# Side-chain changes in a minibinder for methionyl-tRNA formyltransferase

The starting design was an 80-residue helical minibinder directed at methionyl-tRNA formyltransferase from Alphaproteobacteria. All structures and binding effects described here were predicted by computation, and none was measured in the laboratory.

Target sequence: MKLVLMGTPAFVVPMFDAIYNVGHEILAVFTRGPKPVGRKQVLTKSPVHVWAESKNIPVFNRASEYNFSPDMVVVVSYGVILRDNVLSSAPCINIHPSDLPKYRGASPIKTAIYNGDAHSAVCLMQITAEMDAGDVYMRRAFDIGDDDTNDDIENRVSKIGTEMLTEYLANPAAYPPVAQTGTPTFTRKWTGADEIIDWSRGARAVHNQIRALGAGRTKINGTDVKILRTRIAQNGELEILQIQPAGKKPMDWKSFTNGLRGAEIKIGE

Starting design: DEIDEYQKKFKKLLKKIKKKKGKFDKKEKKEFGKEVIELFDEMDEHELYEVINRAKKSGDDLLEQLDVVFDLYEEYGYED

Here is the predicted structure of the unmutated complex.
């Protein structure tokens, strides 16, 4: 098939690479433009951008540059509102990693983990003008383990999505559309404020916050810290495994508490 | 309600752009870009889609101006 691919983050790369290796003709790749990254603010191309260049595929950083007539447009985590010029040019499909209609929007993986869901799905579905409301062609369920992080689930979605896209693009007619049913729910915008730990929410909620967002911010003995990894102990209490005090590199919890030299540990203070 | 207020703001922005007839100097383009970003950032993602879809269905014939808004958002809104 002749395809246009649209996507940005690293976990998308294996999906697009599989499409390329099967022998589909990739007319163009659309991805977010380079962004300043790190303390030095170095302009950094997206992982999809780097991948497309390695294959000598034309890369476009703005959806307004779209002027193609493919057999299909494949979108995975692109983050840009598609306009009628794209939507009317060809069938448009998306990999959406939630059990639709749950978690329509930009951050379904984070939202499922944050909410403590034990089950989710990957949907291969139609893109329309209504956000993530199109018909579903393929749905594959997967489990979220108690300690799975956002990165763990992204890697799992990458593998599942690769299989789904390979199967779908080989024979789209084998996968008739199924309308979404039930009451939709939506993701939200995540900000730095969402990383601040509210200890009154309890051990499970804090654990889910940290594994979904990658960090929780708090104070310990007056020092600003990020809690990076936790687990729930058999007694139901939150066990801190890895921490990053302000201005320092990540360390295990025992190394941090040893540095307190027996002082009382005051978490959240 | 909040959607109605956002829709009113969005239509005002589209009409301002229509009065320029697609002719912006550099300073005006940057000022409109800032206005677009501020309005889009006030809304949740599903609210933004609803407001956009209502503007498309409006009888005011503002489709060209909607494309200008998307161009401005792409130029200024995705850099962060």
């Amino acid at each position: 098939m002749k395809l246009v691919l649209m996507g940005t983050p690293a976990f998308v790369v294996p999906m697009f690479d599989a499409i390329y290796n099967v022998g589909h003709e990739i007319l163009a790749v659309f991805t977010r433009g380079p962004k300043p990254v790190g303390r030095k603010q170095v302009l950094t191309k997206s992982p999809v951008h780097v991948w497309a260049e390695s294959k000598n595929i034309p890369v476009f950083n703005r959806a307004s540059e779209y002027n193609f007539s493919p057999d299909m447009v494949v979108v995975v985590s692109y983050g840009v509102i598609l306009r009628d010029n794209v939507l009317s040019s060809a069938p448009c499909i998306n990999i959406h990693p939630s059990d639709l209609p749950k978690y329509r929007g930009a951050s379904p993986i984070k939202t499922a983990i944050y909410n403590g869901d034990a089950h989710s799905a990957v949907c291969l579905m139609q893109i329309t003008a209504e956000m993530d409301a199109g018909d579903v062609y393929m749905r594959r369920a997967f489990d979220i383990g108690d300690d799975d992080t956002n990165d763990d689930i992204e890697n799992r979605v990458s593998k599942i999505g690769t299989e789904m896209l390979t199967e779908y693009l080989a024979n789209p007619a084998a996968y008739p559309p199924v309308a979404q049913t039930g009451t939709p729910t939506f993701t939200r915008k995540w900000t730095g404020a969402d990383e601040i730990i509210d200890w009154s929410r309890g051990a499970r909620a804090v654990h889910n916050q940290i594994r979904a967002l990658g960090a929780g911010r708090t104070k310990i003995n007056g020092t600003d810290v990020k809690i990076l990894r936790t687990r729930i102990a058999q007694n139901g209490e939150l066990e801190i495994l890895q921490i990053q005090p302000a201005g320092k590199k990540p360390m295990d919890w025992k190394s941090f508490t040893n540095g307190l030299r027996g002082a009382e540990i005051k978490i959240g203070e | 309600d909040e959607i109605d207020e956002y829709q009113k703001k969005f239509k005002k922005l589209l009409k301002k752009i229509k009065k320029k007839k697609g002719k912006f100097d550099k300073k005006e383009k940057k000022e409109f870009g800032k206005e677009v970003i501020e309005l889009f950032d006030e809304m949740d993602e599903h609210e933004l889609y609803e407001v956009i879809n209502r503007a498309k269905k409006s009888g005011d014939d503002l489709l060209e101006q909607l494309d200008v808004v998307f161009d401005l958002y792409e130029e200024y809104g995705y850099e962060d």

The binder lay mainly against target loops. On its third helix, Glu45, His46, Tyr49 and Asn53 met a surface comprising the target's Ile81, Gly105, Ala106, Ala129, Met131 and Phe186, while Lys56 paired with target Asp84. On its fourth helix, Asp67, Phe70, Asp71 and Glu74 gathered around target Arg83. The backbone of binder Phe40 and Met43 hydrogen-bonded to target Lys189. Each later design was compared with the parent sequence, meaning the best found up to that point.

1. The first design combined F40W, D67N and E74I. Phe40 had bonded to target Lys189, Asp67 and Glu74 had formed salt bridges with Arg83, and Glu74 had also hydrogen-bonded to the Ala63 backbone. Given these changes, the binder was predicted to bind far worse. No reliable placement emerged. Removing two carboxylates beside an arginine may have been costly, but the effects could not be separated.

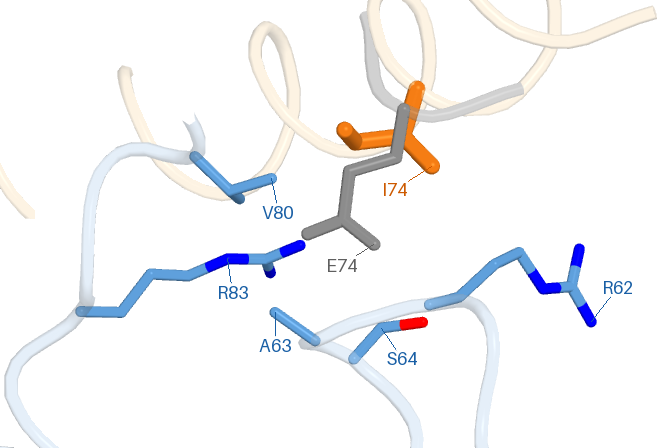
E74I overlaid on the parent pose near Ala63 and Arg83, with the old side chain gray, the new one orange and target residues blue. Throughout, dashed lines are the polar contacts of just the one model drawn; the text goes by what most predictions agree on, which may be fewer bonds.

2. E74I was next paired with G77R. Glu74 had linked target Ala63 and Arg83, whereas Gly77 had made no stable contact. Predicted binding suffered severely, and the position of the binder was uncertain. Isoleucine can supply neither the charge nor the hydrogen bond of glutamate, and an added arginine may have been unwelcome near this basic patch.

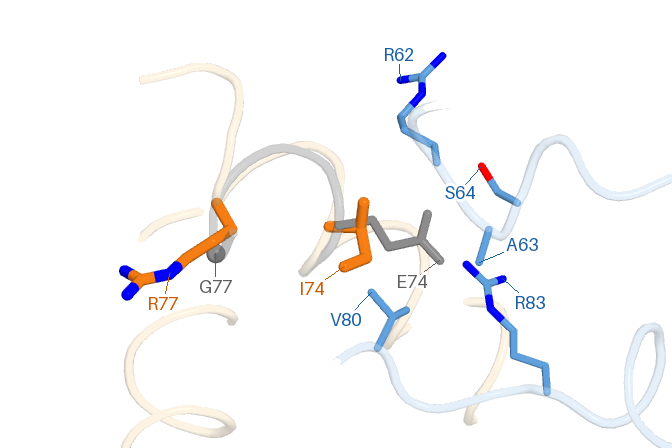
E74I and G77R overlaid on the parent pose near target Arg62, Ala63 and Arg83.

3. F70Y, D71V and E79K were introduced together. Phe70 had rested against target Ile81 and Arg83, Asp71 had paired with Arg83, and Glu79 had lacked a regular partner. The modelled grip loosened greatly, leaving no dependable pose. Loss of the Asp71 salt bridge and a shift toward positive charge were plausible causes.

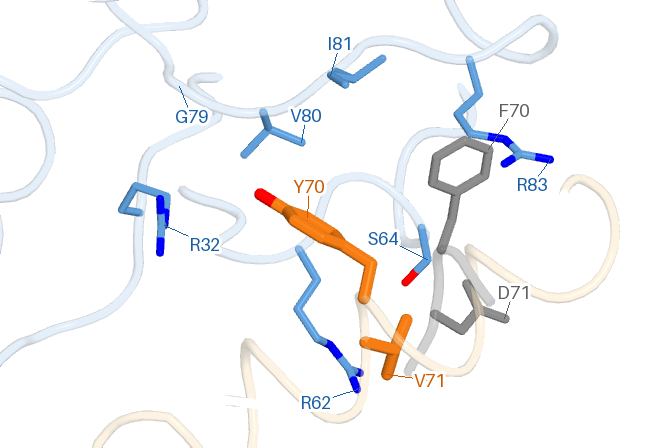
F70Y and D71V near target Val80, Ile81 and Arg83.

4. This design carried F24L and F40W. Phe24 had lain outside the interface, and Phe40 had reached target Lys189 through its backbone. With both changes, the binder was expected to bind much less well. It could not be placed with confidence. Tryptophan retains the same backbone, so the contacts offered no explanation, although altered packing within the binder was possible.

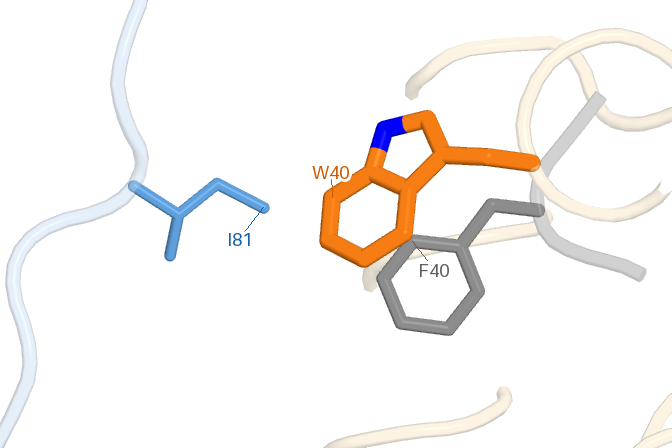
F40W near target Ile81.

5. D1S, D67N and F70L came next. Asp1 had been free of the target, Asp67 had held Arg83 by a salt bridge and a backbone hydrogen bond, and Phe70 had touched Ile81 and Arg83. Predicted binding improved, and this design became the parent sequence. Ser1 remained free, Asn67 kept only the backbone bond, and Leu70 lay against Arg83. The Asp67 salt bridge thus appeared dispensable. Leucine may have fitted the arginine's aliphatic stem better than a ring did, though no change was tested alone.

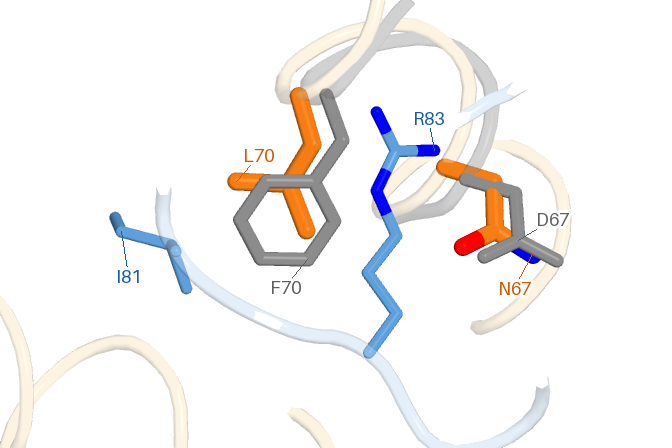
F70L and D67N beside target Ile81 and Arg83.

6. E45D was combined with Y78D. Glu45 had contacted target Gly105, Ala106 and Met131, while Tyr78 had touched Val80 and bonded through its backbone to Lys35. The computed grip weakened sharply. Asp45 kept Gly105 and the hydrogen bond to the Ala106 backbone, and added one to Thr187, but no longer reached Met131. Asp78 lay against Arg32 and paired with Lys35, while binder Lys56 lost Asp84. The new polar contacts apparently did not repay these losses.

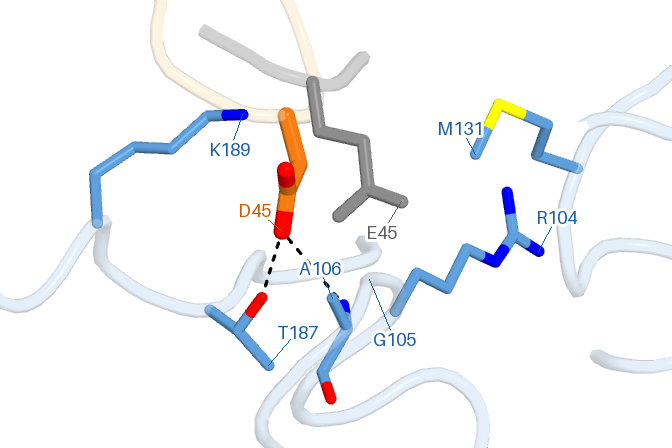
E45D among target Gly105, Ala106, Met131 and Thr187.

7. D44Q and L66I altered two residues that had no lasting contact with the target. So changed, the binder was predicted to bind better, and both were carried into the parent sequence. Gln44 grazed target Thr187, Arg188 and Lys189, Ile66 stayed off the interface, and binder Asn67 lost its bond to Arg83. The longer, neutral glutamine may have suited this loop, but such light contacts explained little.

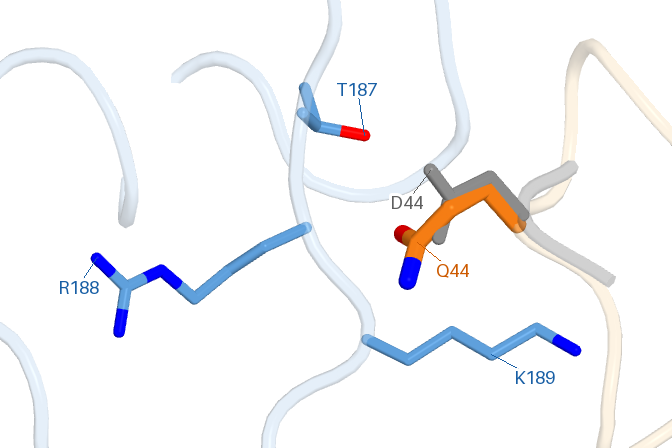
D44Q beside target Thr187, Arg188 and Lys189.

8. N53Q accompanied E74T. Asn53 had hydrogen-bonded to the backbone of target Ala129, and Glu74 had engaged Arg62, Ala63 and Arg83. Binding suffered heavily in the prediction, which gave no trustworthy pose. Bonds to a backbone depend on reach, so lengthening one side chain or shortening the other could have been responsible.

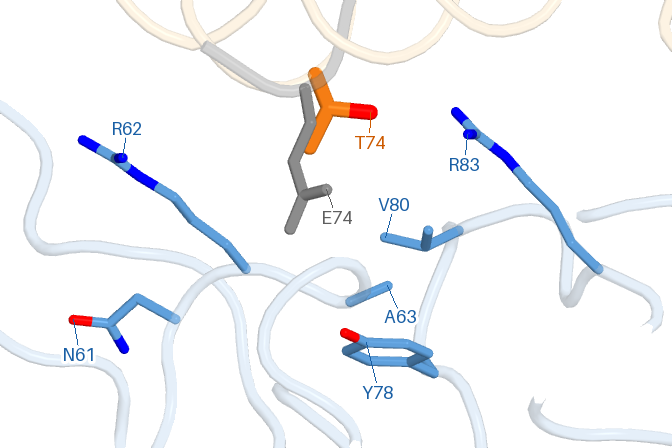
E74T near target Arg62, Ala63 and Arg83.

9. F40N and E79H replaced the phenylalanine whose backbone held target Lys189 and a glutamate that brushed Lys35. The variant's predicted hold was far looser, and its placement was unresolved. A small polar residue at position 40 may have withdrawn hydrophobic support from the binder's helices, though the lost charge at 79 could also have mattered.

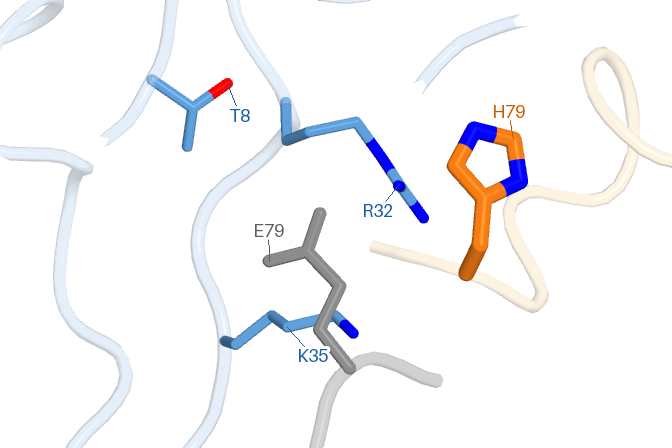
E79H overlaid on the parent pose near target Arg32 and Lys35.

10. Q44I was joined with L70Y. Gln44 had skimmed target residues 187 to 189, and Leu70 had rested on Arg83. With this pair, the binder was expected to bind far worse. Ile44 left the target, while Tyr70 touched both Ile81 and Arg83. A wider contact was evidently not enough, and either the bulky ring or the loss of glutamine may have been at fault.

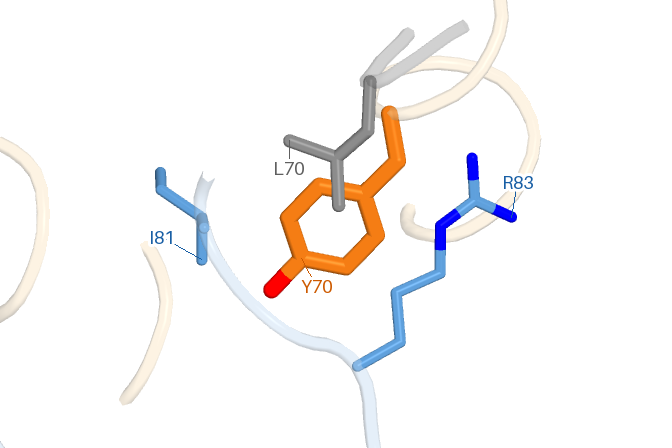
L70Y beside target Ile81 and Arg83.

11. E28D and L70F changed a glutamate away from the interface and the leucine against target Arg83. Computed binding declined. Asp28 made no contact, while Phe70 touched Ile81 and Arg83 and bonded to the latter through its backbone. Binder Glu74 and Tyr78 also gained hydrogen bonds, to Ser64 and Ile81 respectively. These gains did not account for the result, but designs 5 and 10 likewise suggested a preference for leucine over a ring.

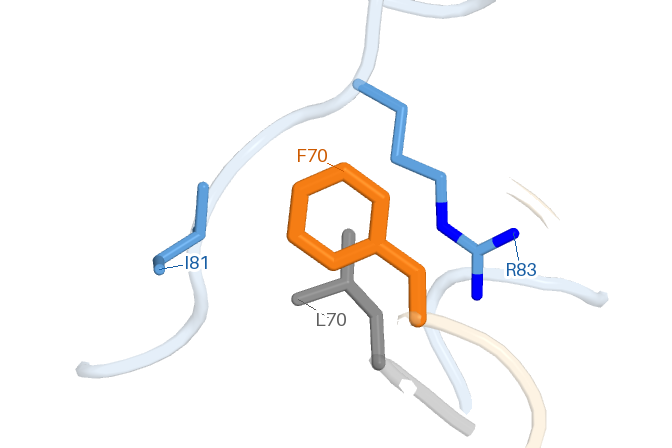
L70F beside target Ile81 and Arg83.

12. F40W, E45D and E74I were applied together. The old residues had hydrogen-bonded to target Lys189, Ala106 and Ala63 respectively, and Glu74 had also paired with Arg83. The modelled grip slackened drastically, with no credible pose. Each change had already appeared in a poorly ranked design, so none could be singled out.

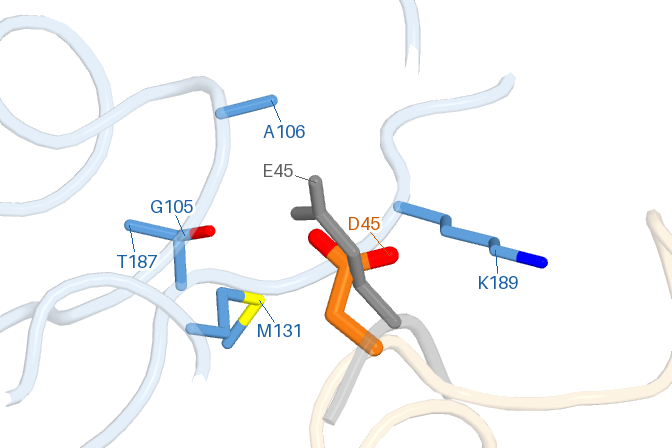
E45D overlaid on the parent pose near target Gly105, Ala106 and Met131.

13. Q44L and E74L placed leucines where Gln44 had grazed the target's Thr187 loop and Glu74 had met Arg62, Ala63 and Arg83. Given these, the binder was predicted to bind much more weakly. No firm pose was found. As with isoleucine at 74, a hydrocarbon probably left the arginine and backbone without a polar partner.

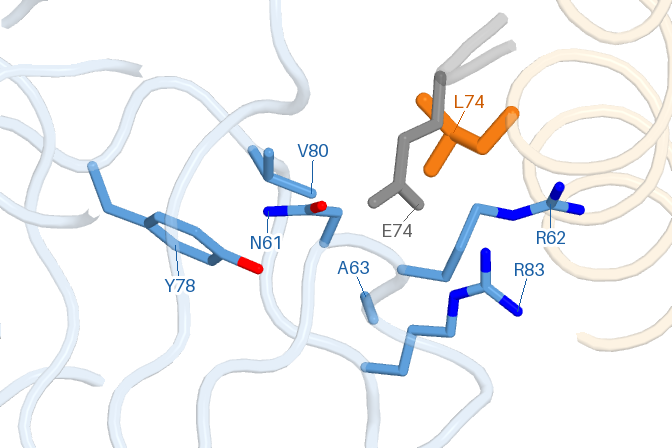
E74L overlaid on the parent pose near target Arg62, Ala63 and Arg83.

14. F40Y was paired with D41K. Phe40 had bonded to target Lys189, which Asp41 had touched lightly. Predicted binding fell steeply, and the arrangement of the complex was doubtful. Lys41 may have repelled Lys189, although every design that replaced Phe40 had fared similarly.

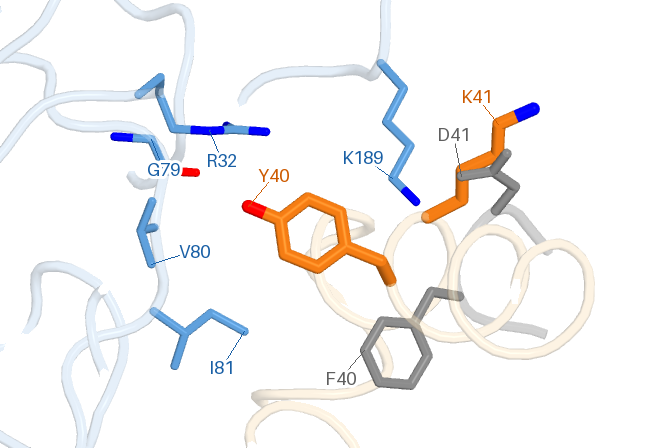
F40Y and D41K overlaid on the parent pose near target Ile81 and Lys189.

15. K56L and G77L changed the lysine paired with target Asp84 and a glycine without a regular contact. The expected grip loosened. Leu56 no longer met the target, while the backbones of Leu77 and Asn67 bonded to Lys35 and Arg83 respectively. These bonds seemingly did not replace the salt bridge.

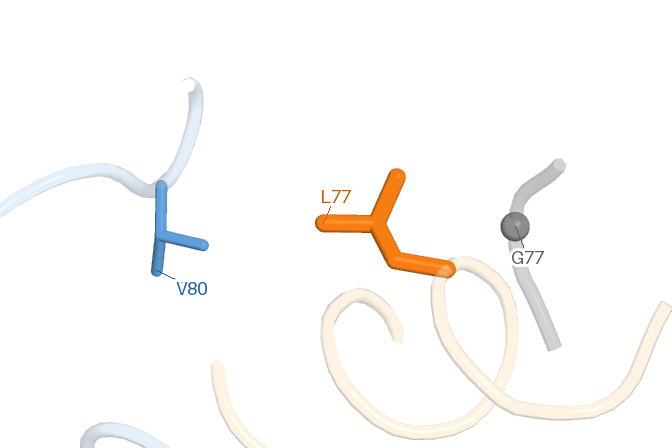
G77L near target Val80.

16. K56M was combined with E74D. Lys56 had paired with target Asp84, and Glu74 had spanned Arg62, Ala63 and Arg83. With these changes, the binder was predicted to bind worse. Met56 had no partner, Asp74 touched only Val80, and Asn67 regained its backbone bond to Arg83. Aspartate kept the charge but apparently lacked the reach, and the missing Asp84 bridge probably contributed.

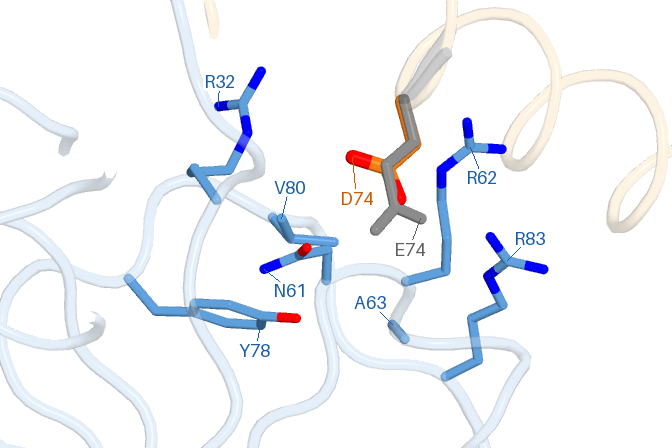
E74D near target Ala63, Val80 and Arg83.

17. L48I and Q65D altered a leucine that brushed target Ile81 and a glutamine outside the interface. Binding improved in the prediction, and both changes were kept. Ile48 lightly touched Ile81 and Lys189, Asp65 made no contact, and binder Leu70 now also rested on Ile81. A subtle repacking, or added negative charge toward a basic surface, may have helped.

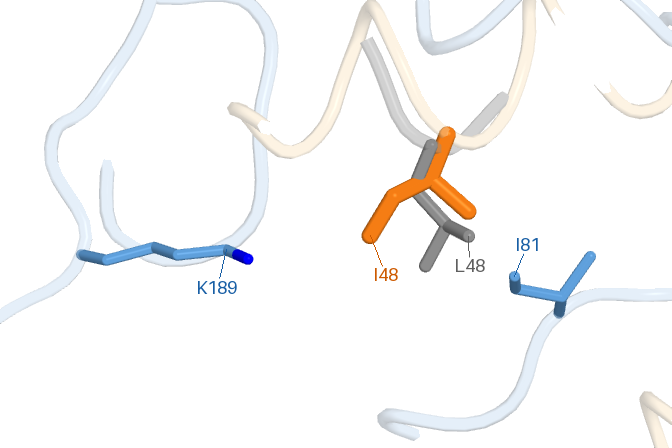
L48I near target Ile81 and Lys189.

Design 17 was the best overall and was predicted to bind far better than the start, with a confidently modelled interface. It carried D1S, D44Q, L48I, Q65D, L66I, D67N and F70L.

Final design: SEIDEYQKKFKKLLKKIKKKKGKFDKKEKKEFGKEVIELFDEMQEHEIYEVINRAKKSGDDLLEDINVVLDLYEEYGYED

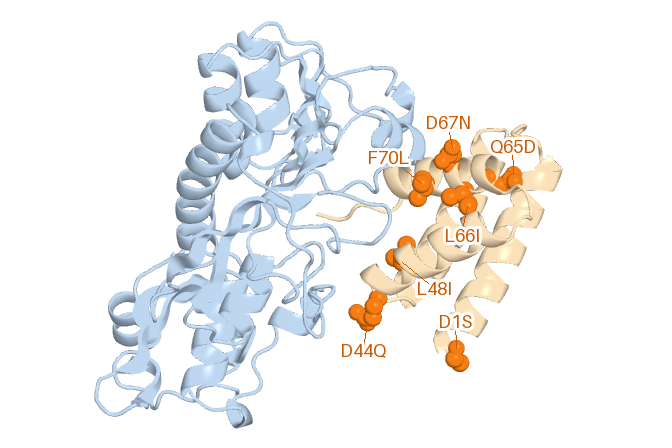
The final complex, with the target pale blue, the binder pale orange and side chains differing from the start shown as orange spheres.

Because changes always came in groups, the preferences at single positions remained inferences. Along the third helix, the predictions favored a full-length glutamate at 45 for the target's Ala106 backbone and Met131, asparagine at 53 for the Ala129 backbone, and lysine at 56 for Asp84. His46 and Tyr49, never varied, covered target Ile81, Met131 and Phe186. Around target Arg83, they favored leucine at 70 and aspartate at 71, with glutamate at 74 reaching the Ala63 backbone, while position 67 needed no charge. Near target Lys189, the best design retained Phe40 and had glutamine at 44 and isoleucine at 48. The predictions argued against replacing Phe40, placing an aromatic ring at 70, shortening Glu45 or Glu74, putting hydrophobic residues at 44, 56 or 74, and adding positive charge near the target's basic residues.